# Refining a minibinder against V-type ATP synthase subunit F

The target was subunit F of a bacterial V-type ATP synthase, part of the central stalk of that rotary enzyme.

Target sequence: MATTYRIAAVGDWESVMGFRAIGLDTYPVASVEEAKDKIRELAKTDCAVIYLTETLAKDMEELLDRYKDELRPAIILIPGREGSLGIGKENLQRAIERAVGADIL

The starting design was a 76-residue minibinder with this sequence: NNEEEKIEKAIEKLRIIMEAKKQLQERIDKLEEYFKKLEEEEGEDVEEYLAFLQYLRLVIIPPFDVEVIREILNSQ

Predicted complex (target, then binder):
């Protein structure tokens, strides 16, 4: 019984776009209001887990409290400042393209 | 009554998180093998890609949701 869960990432572009390489539905957002809208939208789907950057999360605590007691989505916070891993945007884009082209996911 | 239901729901939510984490770890493992093979067969420099995968292992796939565990422990 292999259930594939839908897993999303919401945050600034640099913090989340690399997650596409491992099969997350990635949603770069430019504002807290955009992030809130995306989370509400995902909560109406079968999305099981949302990885959310801490920077955005601190400005939406009331919304996150609504989902705390829900079975899904599970909202898990990630650091939003690790876009400076030494991986340039070009190298990251190539890694994503190779993973997609290899059909590894 | 409600305490047992809260514990049961928290355990179910933890199970879902652990299953999602397992799926992500398997995908990271597959990508790691792909990049190592690419380096061996084509001589491509993959060190930055492997470092990115290690970052993902350490940051986005936590072992457990601390708040869920705290709720289970506090119910004892």
């Amino acid at each position: 019984m292999a259930t594939t869960y839908r897993i999303a990432a919401v945050g600034d572009w640099e913090s989340v776009m690399g997650f596409r390489a491992i099969g997350l539905d990635t949603y770069p957002v430019a504002s807290v209001e955009e992030a809130k809208d995306k989370i509400r939208e995902l909560a109406k789907t079968d999305c099981a887990v949302i990885y959310l950057t801490e920077t955005l999360a601190k400005d939406m605590e009331e919304l996150l409290d609504r989902y705390k007691d829900e079975l899904r989505p599970a909202i898990i916070l990630i650091p939003g400042r690790e876009g400076s891993l030494g991986i340039g945007k070009e190298n990251l884009q190539r890694a994503i393209e190779r993973a997609v082209g290899a059909d590894i996911l | 009554n409600n305490e047992e239901e809260k514990i049961e729901k928290a355990i179910e939510k933890l199970r879902i998180i652990m299953e999602a984490k397992k799926q992500l770890q398997e995908r990271i493992d597959k990508l790691e093998e792909y990049f190592k093979k690419l380096e061996e067969e084509e001589g491509e420099d993959v060190e930055e890609y492997l470092a990115f995968l290690q970052y993902l292992r350490l940051v986005i796939i936590p072992p457990f949701d601390v708040e869920v565990i705290r709720e289970i422990l506090n119910s004892q």

The site spanned target strands around I7, Y51 and I76, helices carrying F19, I22 and R98, and a loop from D69 to P73. The binder laid two helices across it. Each mutant was built on the best design so far, the incumbent, and compared with it. All structures and binding effects here were computed rather than measured, and may be mistaken.

## 1. L24->Y and L53->Y

In this binder, L24->Y with L53->Y was predicted to reduce binding. Binder L24, on the first helix, had packed against target I7, I22, L24 and Y51, while L53, on the second, only grazed I22. The mutant could not be placed reliably on the target, so its contacts were unknown. Tyrosine may have been too bulky for that hydrophobic patch, but neither change could be blamed alone.

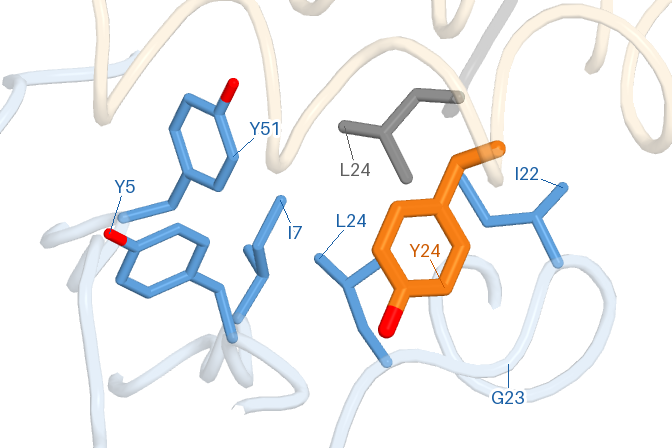
L24->Y near target I7, I22, L24 and Y51, with the old side chain gray, the new one orange and target residues blue. The close-ups each come from a single predicted structure, whose polar contacts are dashed; the discussion ignores those that don't recur across predictions.

## 2. E47->S

The complex with the binder bearing E47->S was predicted to be tighter than with the incumbent. Neither glutamate nor serine at this second-helix position touched the target consistently, so the contacts did not explain the gain. This mutant became the incumbent.

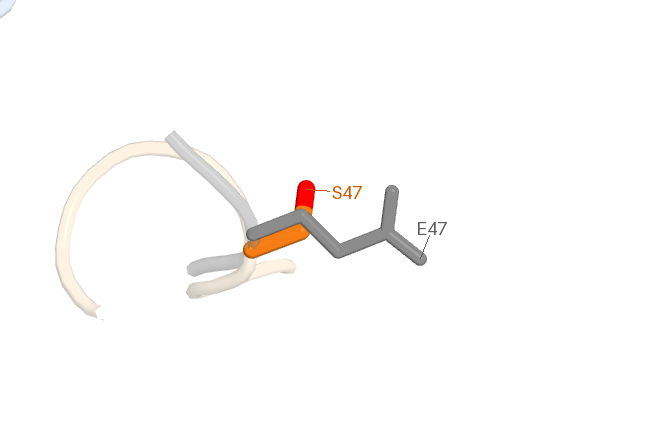
E47->S, with no target residue near enough to draw.

## 3. L56->F

L56->F on the binder sent predicted binding down relative to the incumbent. Both side chains packed against target F19 and I22 from the second helix. Contacts shifted elsewhere: binder I60 reached target I78, for example, while binder E48 lost its hydrogen bond to N91. The larger ring may have nudged the helices out of their better fit. Leucine stayed.

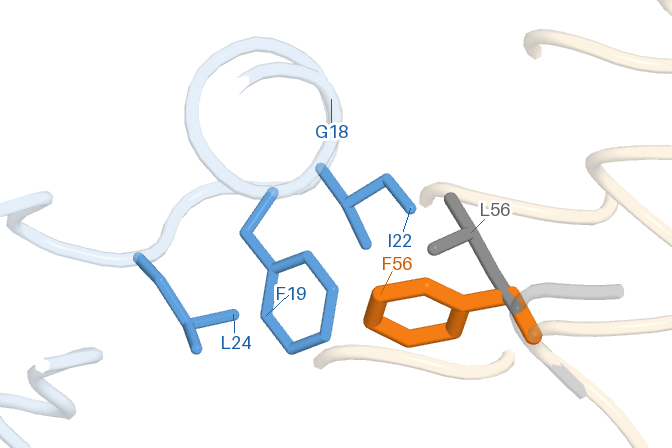
L56->F beside target G18, F19, I22 and L24.

## 4. I60->A

I60->A was computed to be unfavorable for binding. Isoleucine, late in the second helix, had packed against target F19 and Y51. Alanine kept the F19 contact and the hydrogen bond from the binder backbone to Y51, but no longer packed on that tyrosine. A lone methyl group probably left the space underfilled, and isoleucine was kept.

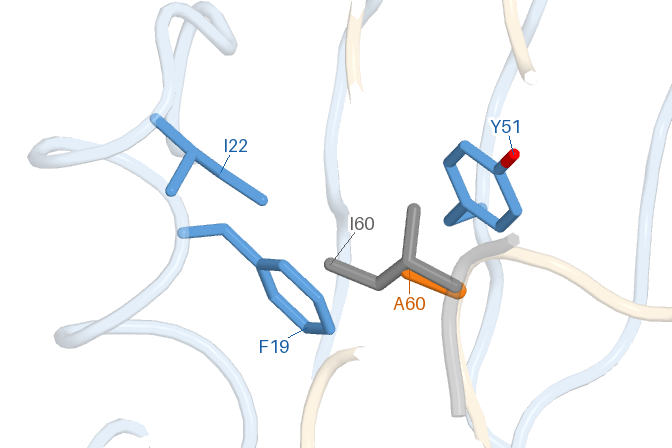
I60->A beside target F19, I22 and Y51.

## 5. K30->R

For the K30->R mutant, expected binding was on par with the incumbent's. Lysine, on the first helix, had no lasting target contact, whereas arginine hydrogen-bonded to the backbone of target I104. A bond near the target's chain end may do little more than replace one with water. The change was not adopted.

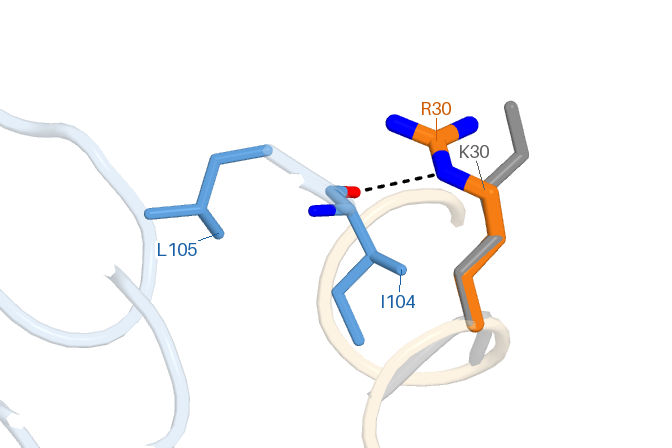
K30->R near target I104 and L105.

## 6. E12->W

In this binder, E12->W sharply reduced predicted binding. Tryptophan packed on target L71, as glutamate had, but its first-helix neighbors suffered: K9 lost its packing on target E70, and I16 lost L71. The bulky indole seemed to disturb the fit along this loop without finding a new partner. Glutamate remained.

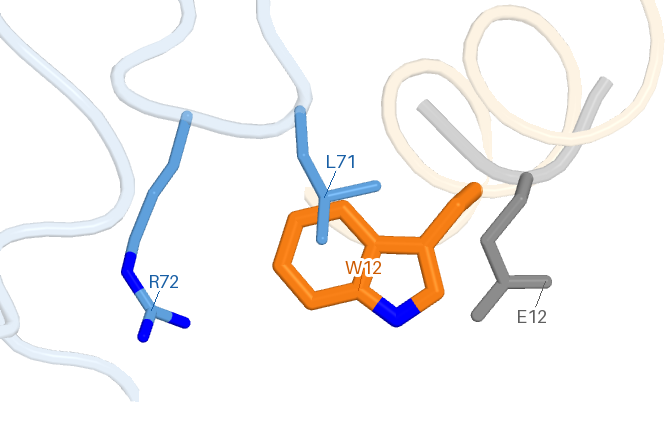
E12->W beside target L71 and R72.

## 7. E48->F

With E48->F, the modelled complex was tighter than the incumbent's. Glutamate, on the second helix, had hydrogen-bonded to target N91, and phenylalanine packed against that residue instead. Binder Y49 also gained packing on target R98, and binder F52 on A95. Covering this target helix with a ring was apparently worth more than the polar bond. The new incumbent carried S47 and F48.

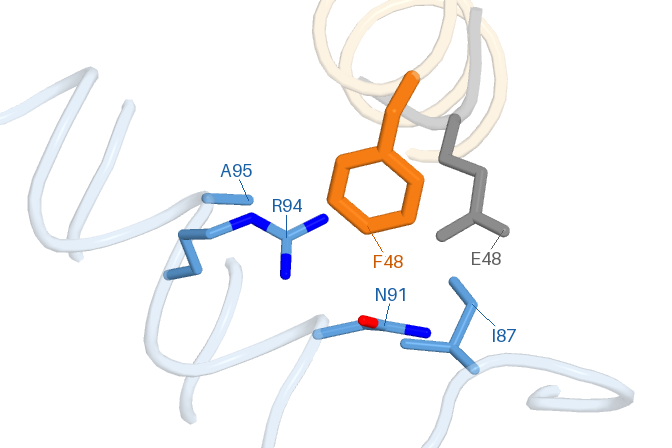
E48->F near target I87, N91, R94 and A95.

## 8. E3->S

E3->S on the binder left predicted binding flat. The position lay at the start of the first helix, and neither residue made a persistent target contact, which fitted the lack of effect. The incumbent stood.

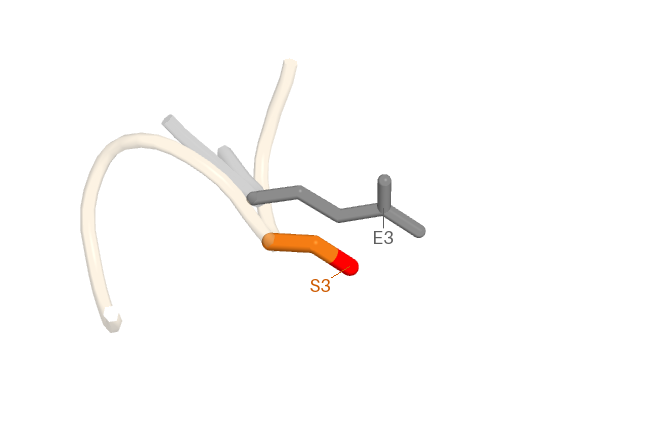
E3->S, with no target residue within drawing range.

## 9. K21->A and Q23->E

Together, K21->A and Q23->E were predicted to be strongly unfavorable for binding. On the first helix, K21 had only brushed target Y51 and I76, and alanine brushed just Y51. Binder Q23 had packed on target T4 and Y5 and hydrogen-bonded to the Y5 backbone, whereas glutamate made only glancing contact. Glutamate lacks glutamine's hydrogen-bond donor, a plausible cause, though the changes were not tested separately. Both were dropped.

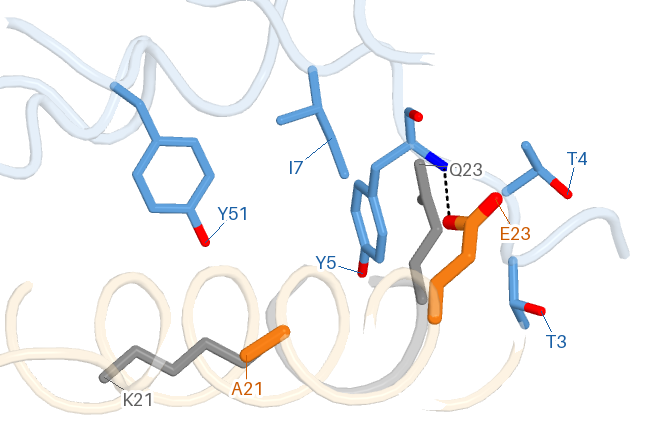
Q23->E and K21->A near target T4, Y5, I7 and Y51, with the old binder superimposed on the new pose.

## 10. K13->Y

For the K13->Y mutant, expected binding was far weaker than the incumbent's. From the first helix, lysine had hydrogen-bonded to the backbones of target Y67, K68 and E70 while packing on E70, L71 and A74. Tyrosine kept only the L71 and A74 packing. An ammonium group on a flexible chain suits a cluster of backbone carbonyls, and a rigid phenol presumably could not substitute. Lysine stayed.

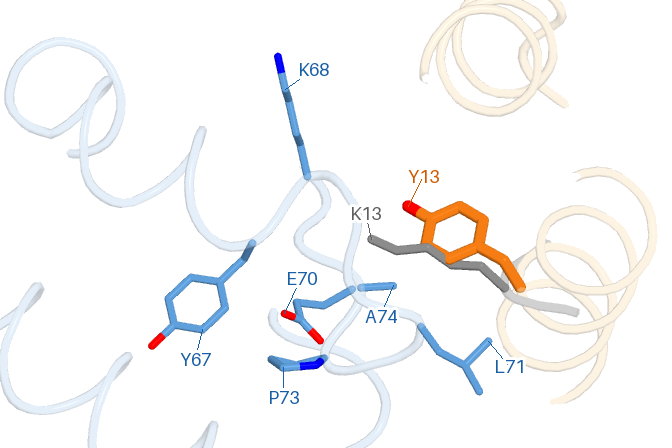
K13->Y near target Y67, K68, E70, L71 and A74.

## 11. I16->P

In this binder, I16->P was predicted to reduce binding severely. Isoleucine had packed against target Y5 and L71, and the proline mutant gave no trustworthy bound arrangement. Proline lacks the backbone NH that a helix needs, so it probably distorted the first helix as well as removing hydrophobic bulk. It was discarded.

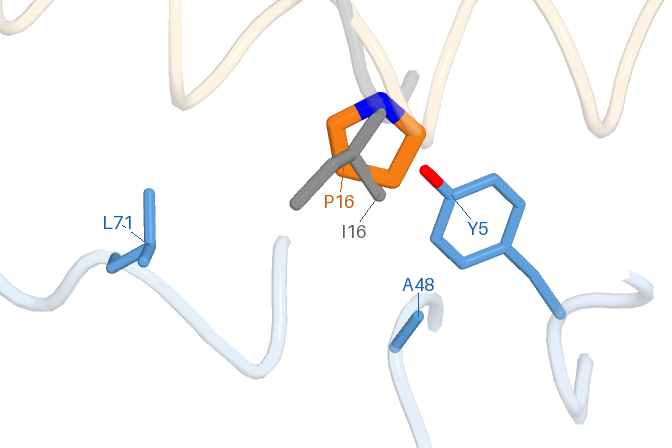
I16->P near target Y5, A48 and L71.

## 12. K9->M and A10->H

The complex with the binder bearing K9->M and A10->H was modelled as tighter than with the incumbent. Methionine gave up lysine's hydrogen bond to the target D69 backbone but packed along D69, E70 and L71. Histidine, where alanine had made no steady contact, packed on D69 and bonded to the target K68 backbone, which binder K13 released. Binder K6 also gained a salt bridge with D69.

The first helix thus seemed to cover this loop more fully, although the credit could not be divided between the changes. Both joined S47 and F48 in the new incumbent.

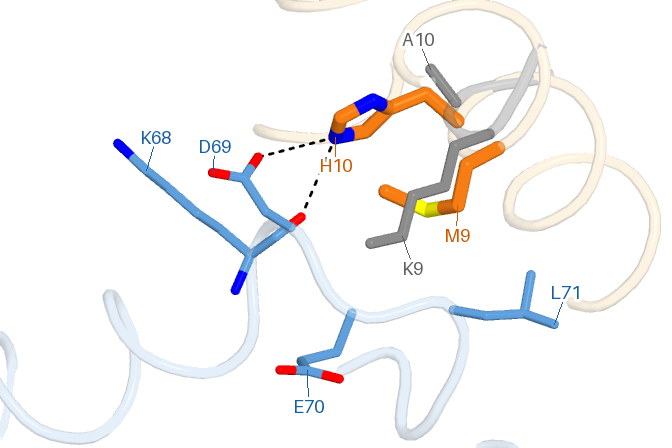
K9->M and A10->H along target K68, D69, E70 and L71.

## 13. L53->V

L53->V on the binder left computed binding about level with the incumbent's. Leucine had scarcely reached target I22, and the shorter valine made no regular contact. Small shifts followed, including binder L56 losing I22 and binder F48 gaining I87. Leucine's marginal contact apparently mattered little, and the incumbent was unchanged.

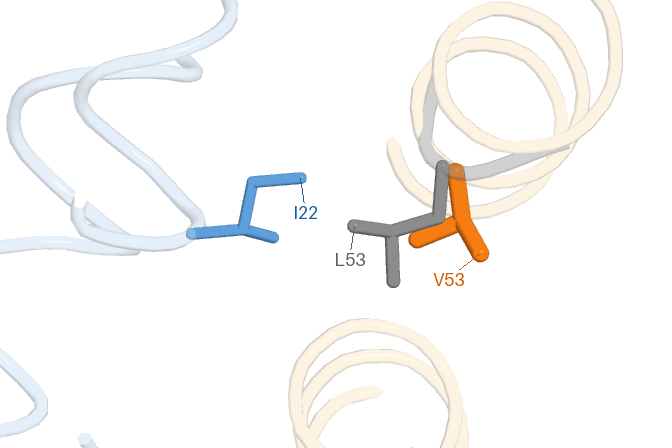
L53->V near target I22.

## 14. F52->E

F52->E was predicted to be highly unfavorable for binding. From the second helix, phenylalanine had packed among target G18, A21, L92 and A95. Glutamate lost all of this and formed a salt bridge with target R81. The ion pair apparently could not repay the loss of a well-filled nonpolar pocket, so phenylalanine stayed.

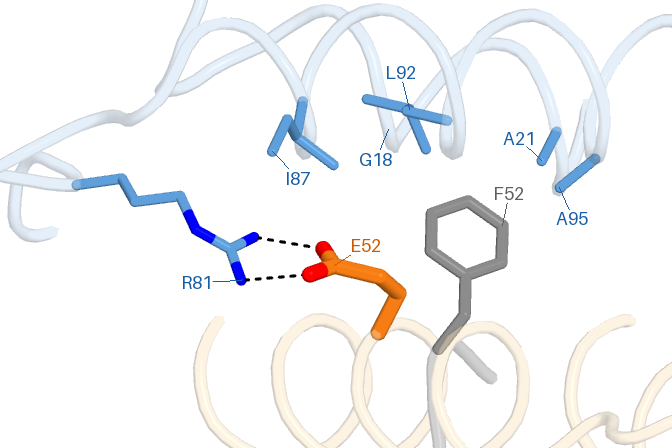
F52->E near target G18, A21, R81, L92 and A95.

## 15. Q23->M and F52->E

For the mutant combining Q23->M with F52->E, expected binding was much weaker than the incumbent's. Binder E52 again traded the pocket for target R81. Methionine packed on target T4 and I7 but lost glutamine's packing and backbone hydrogen bond at Y5. Because F52->E alone had produced a large predicted loss, methionine's own effect was unclear. Neither change was kept.

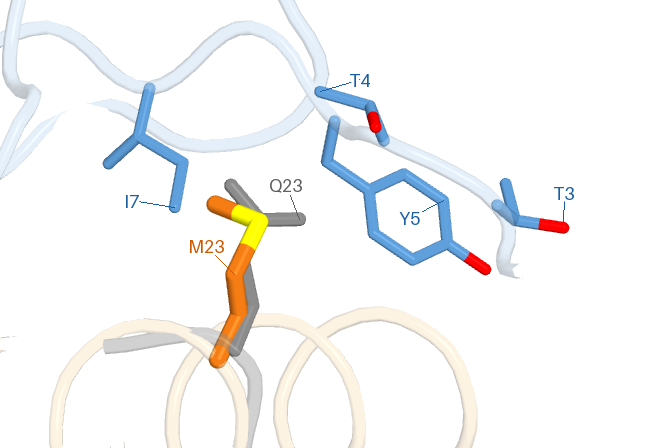
Q23->M near target T3, T4, Y5 and I7.

## 16. A20->G and Y49->E

In this binder, A20->G with Y49->E lowered predicted binding. Alanine, on the first helix, had packed against target Y5 and I7, which glycine hardly reached. On the second helix, glutamate kept tyrosine's packing on target A95 and R98 and replaced its hydrogen bond to R98 with a salt bridge. The lost methyl, glycine's poor helix propensity or the missing ring could each have contributed. The pair was set aside.

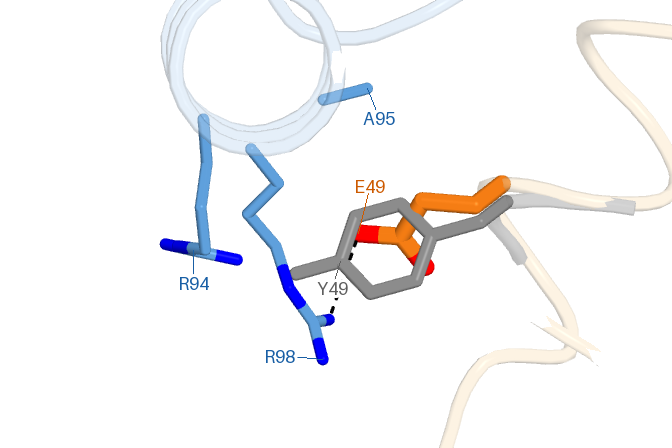
Y49->E beside target R94, A95 and R98.

## 17. F52->L

With F52->L, the modelled complex was looser than the incumbent's. Leucine kept the packing on target L92 but lost G18, A21 and A95, and new contacts from binder F48 to I87 and L92 did not make up for it. The predicted loss was milder than with glutamate, suggesting that the pocket rewarded both nonpolar character and the ring's size. Phenylalanine was retained.

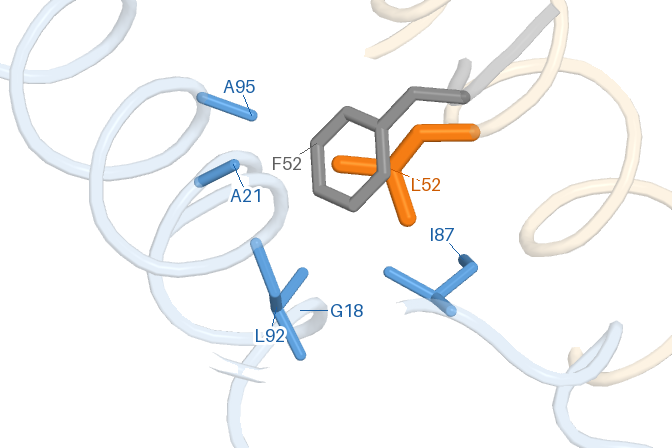
F52->L near target G18, A21, I87, L92 and A95.

## What this target wants from a binder

The best design was mutant 12, carrying K9->M, A10->H, E47->S and E48->F. It was predicted to bind far better than the starting design, with a confidently modelled interface.

Final sequence: NNEEEKIEMHIEKLRIIMEAKKQLQERIDKLEEYFKKLEEEEGEDVSFYLAFLQYLRLVIIPPFDVEVIREILNSQ

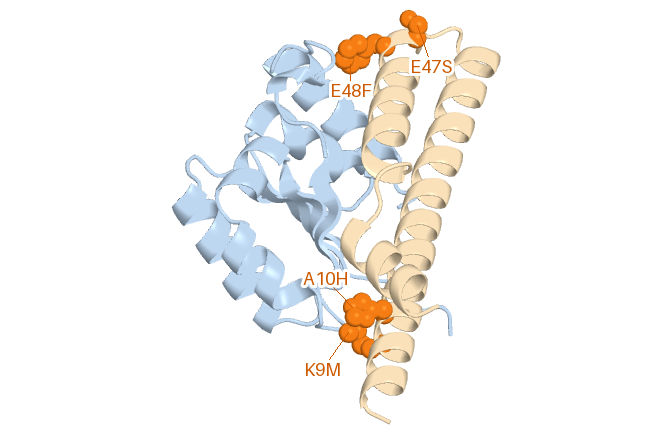
The final complex, with the target pale blue, the binder pale orange and side chains differing from the start as orange spheres.

On the binder's first helix, the predictions favored lysine at 13 to bond with the backbone around target Y67 and E70, and the M9 and H10 pair along K68 to L71. Binder I16, A20, Q23 and L24 covered the target strands around Y5 and I7. The models supported keeping them, although the last three were changed only in pairs with other positions.

On the second helix, the predictions favored well-fitted hydrophobic side chains: phenylalanine at 48 against target N91, phenylalanine at 52 among G18, A21, L92 and A95, leucine at 56 on F19 and I22, and isoleucine at 60 on F19 and Y51. Serine was preferred to glutamate at 47 for no visible reason, while the changes tried singly at 3, 30 and 53 made little difference.

The predictions argued against proline at 16, aromatic bulk at 12, 13 or 56, and smaller side chains at 52 or 60. A new hydrogen bond or salt bridge did not by itself improve predicted binding, and giving up the packing at 52 for a charge was especially costly.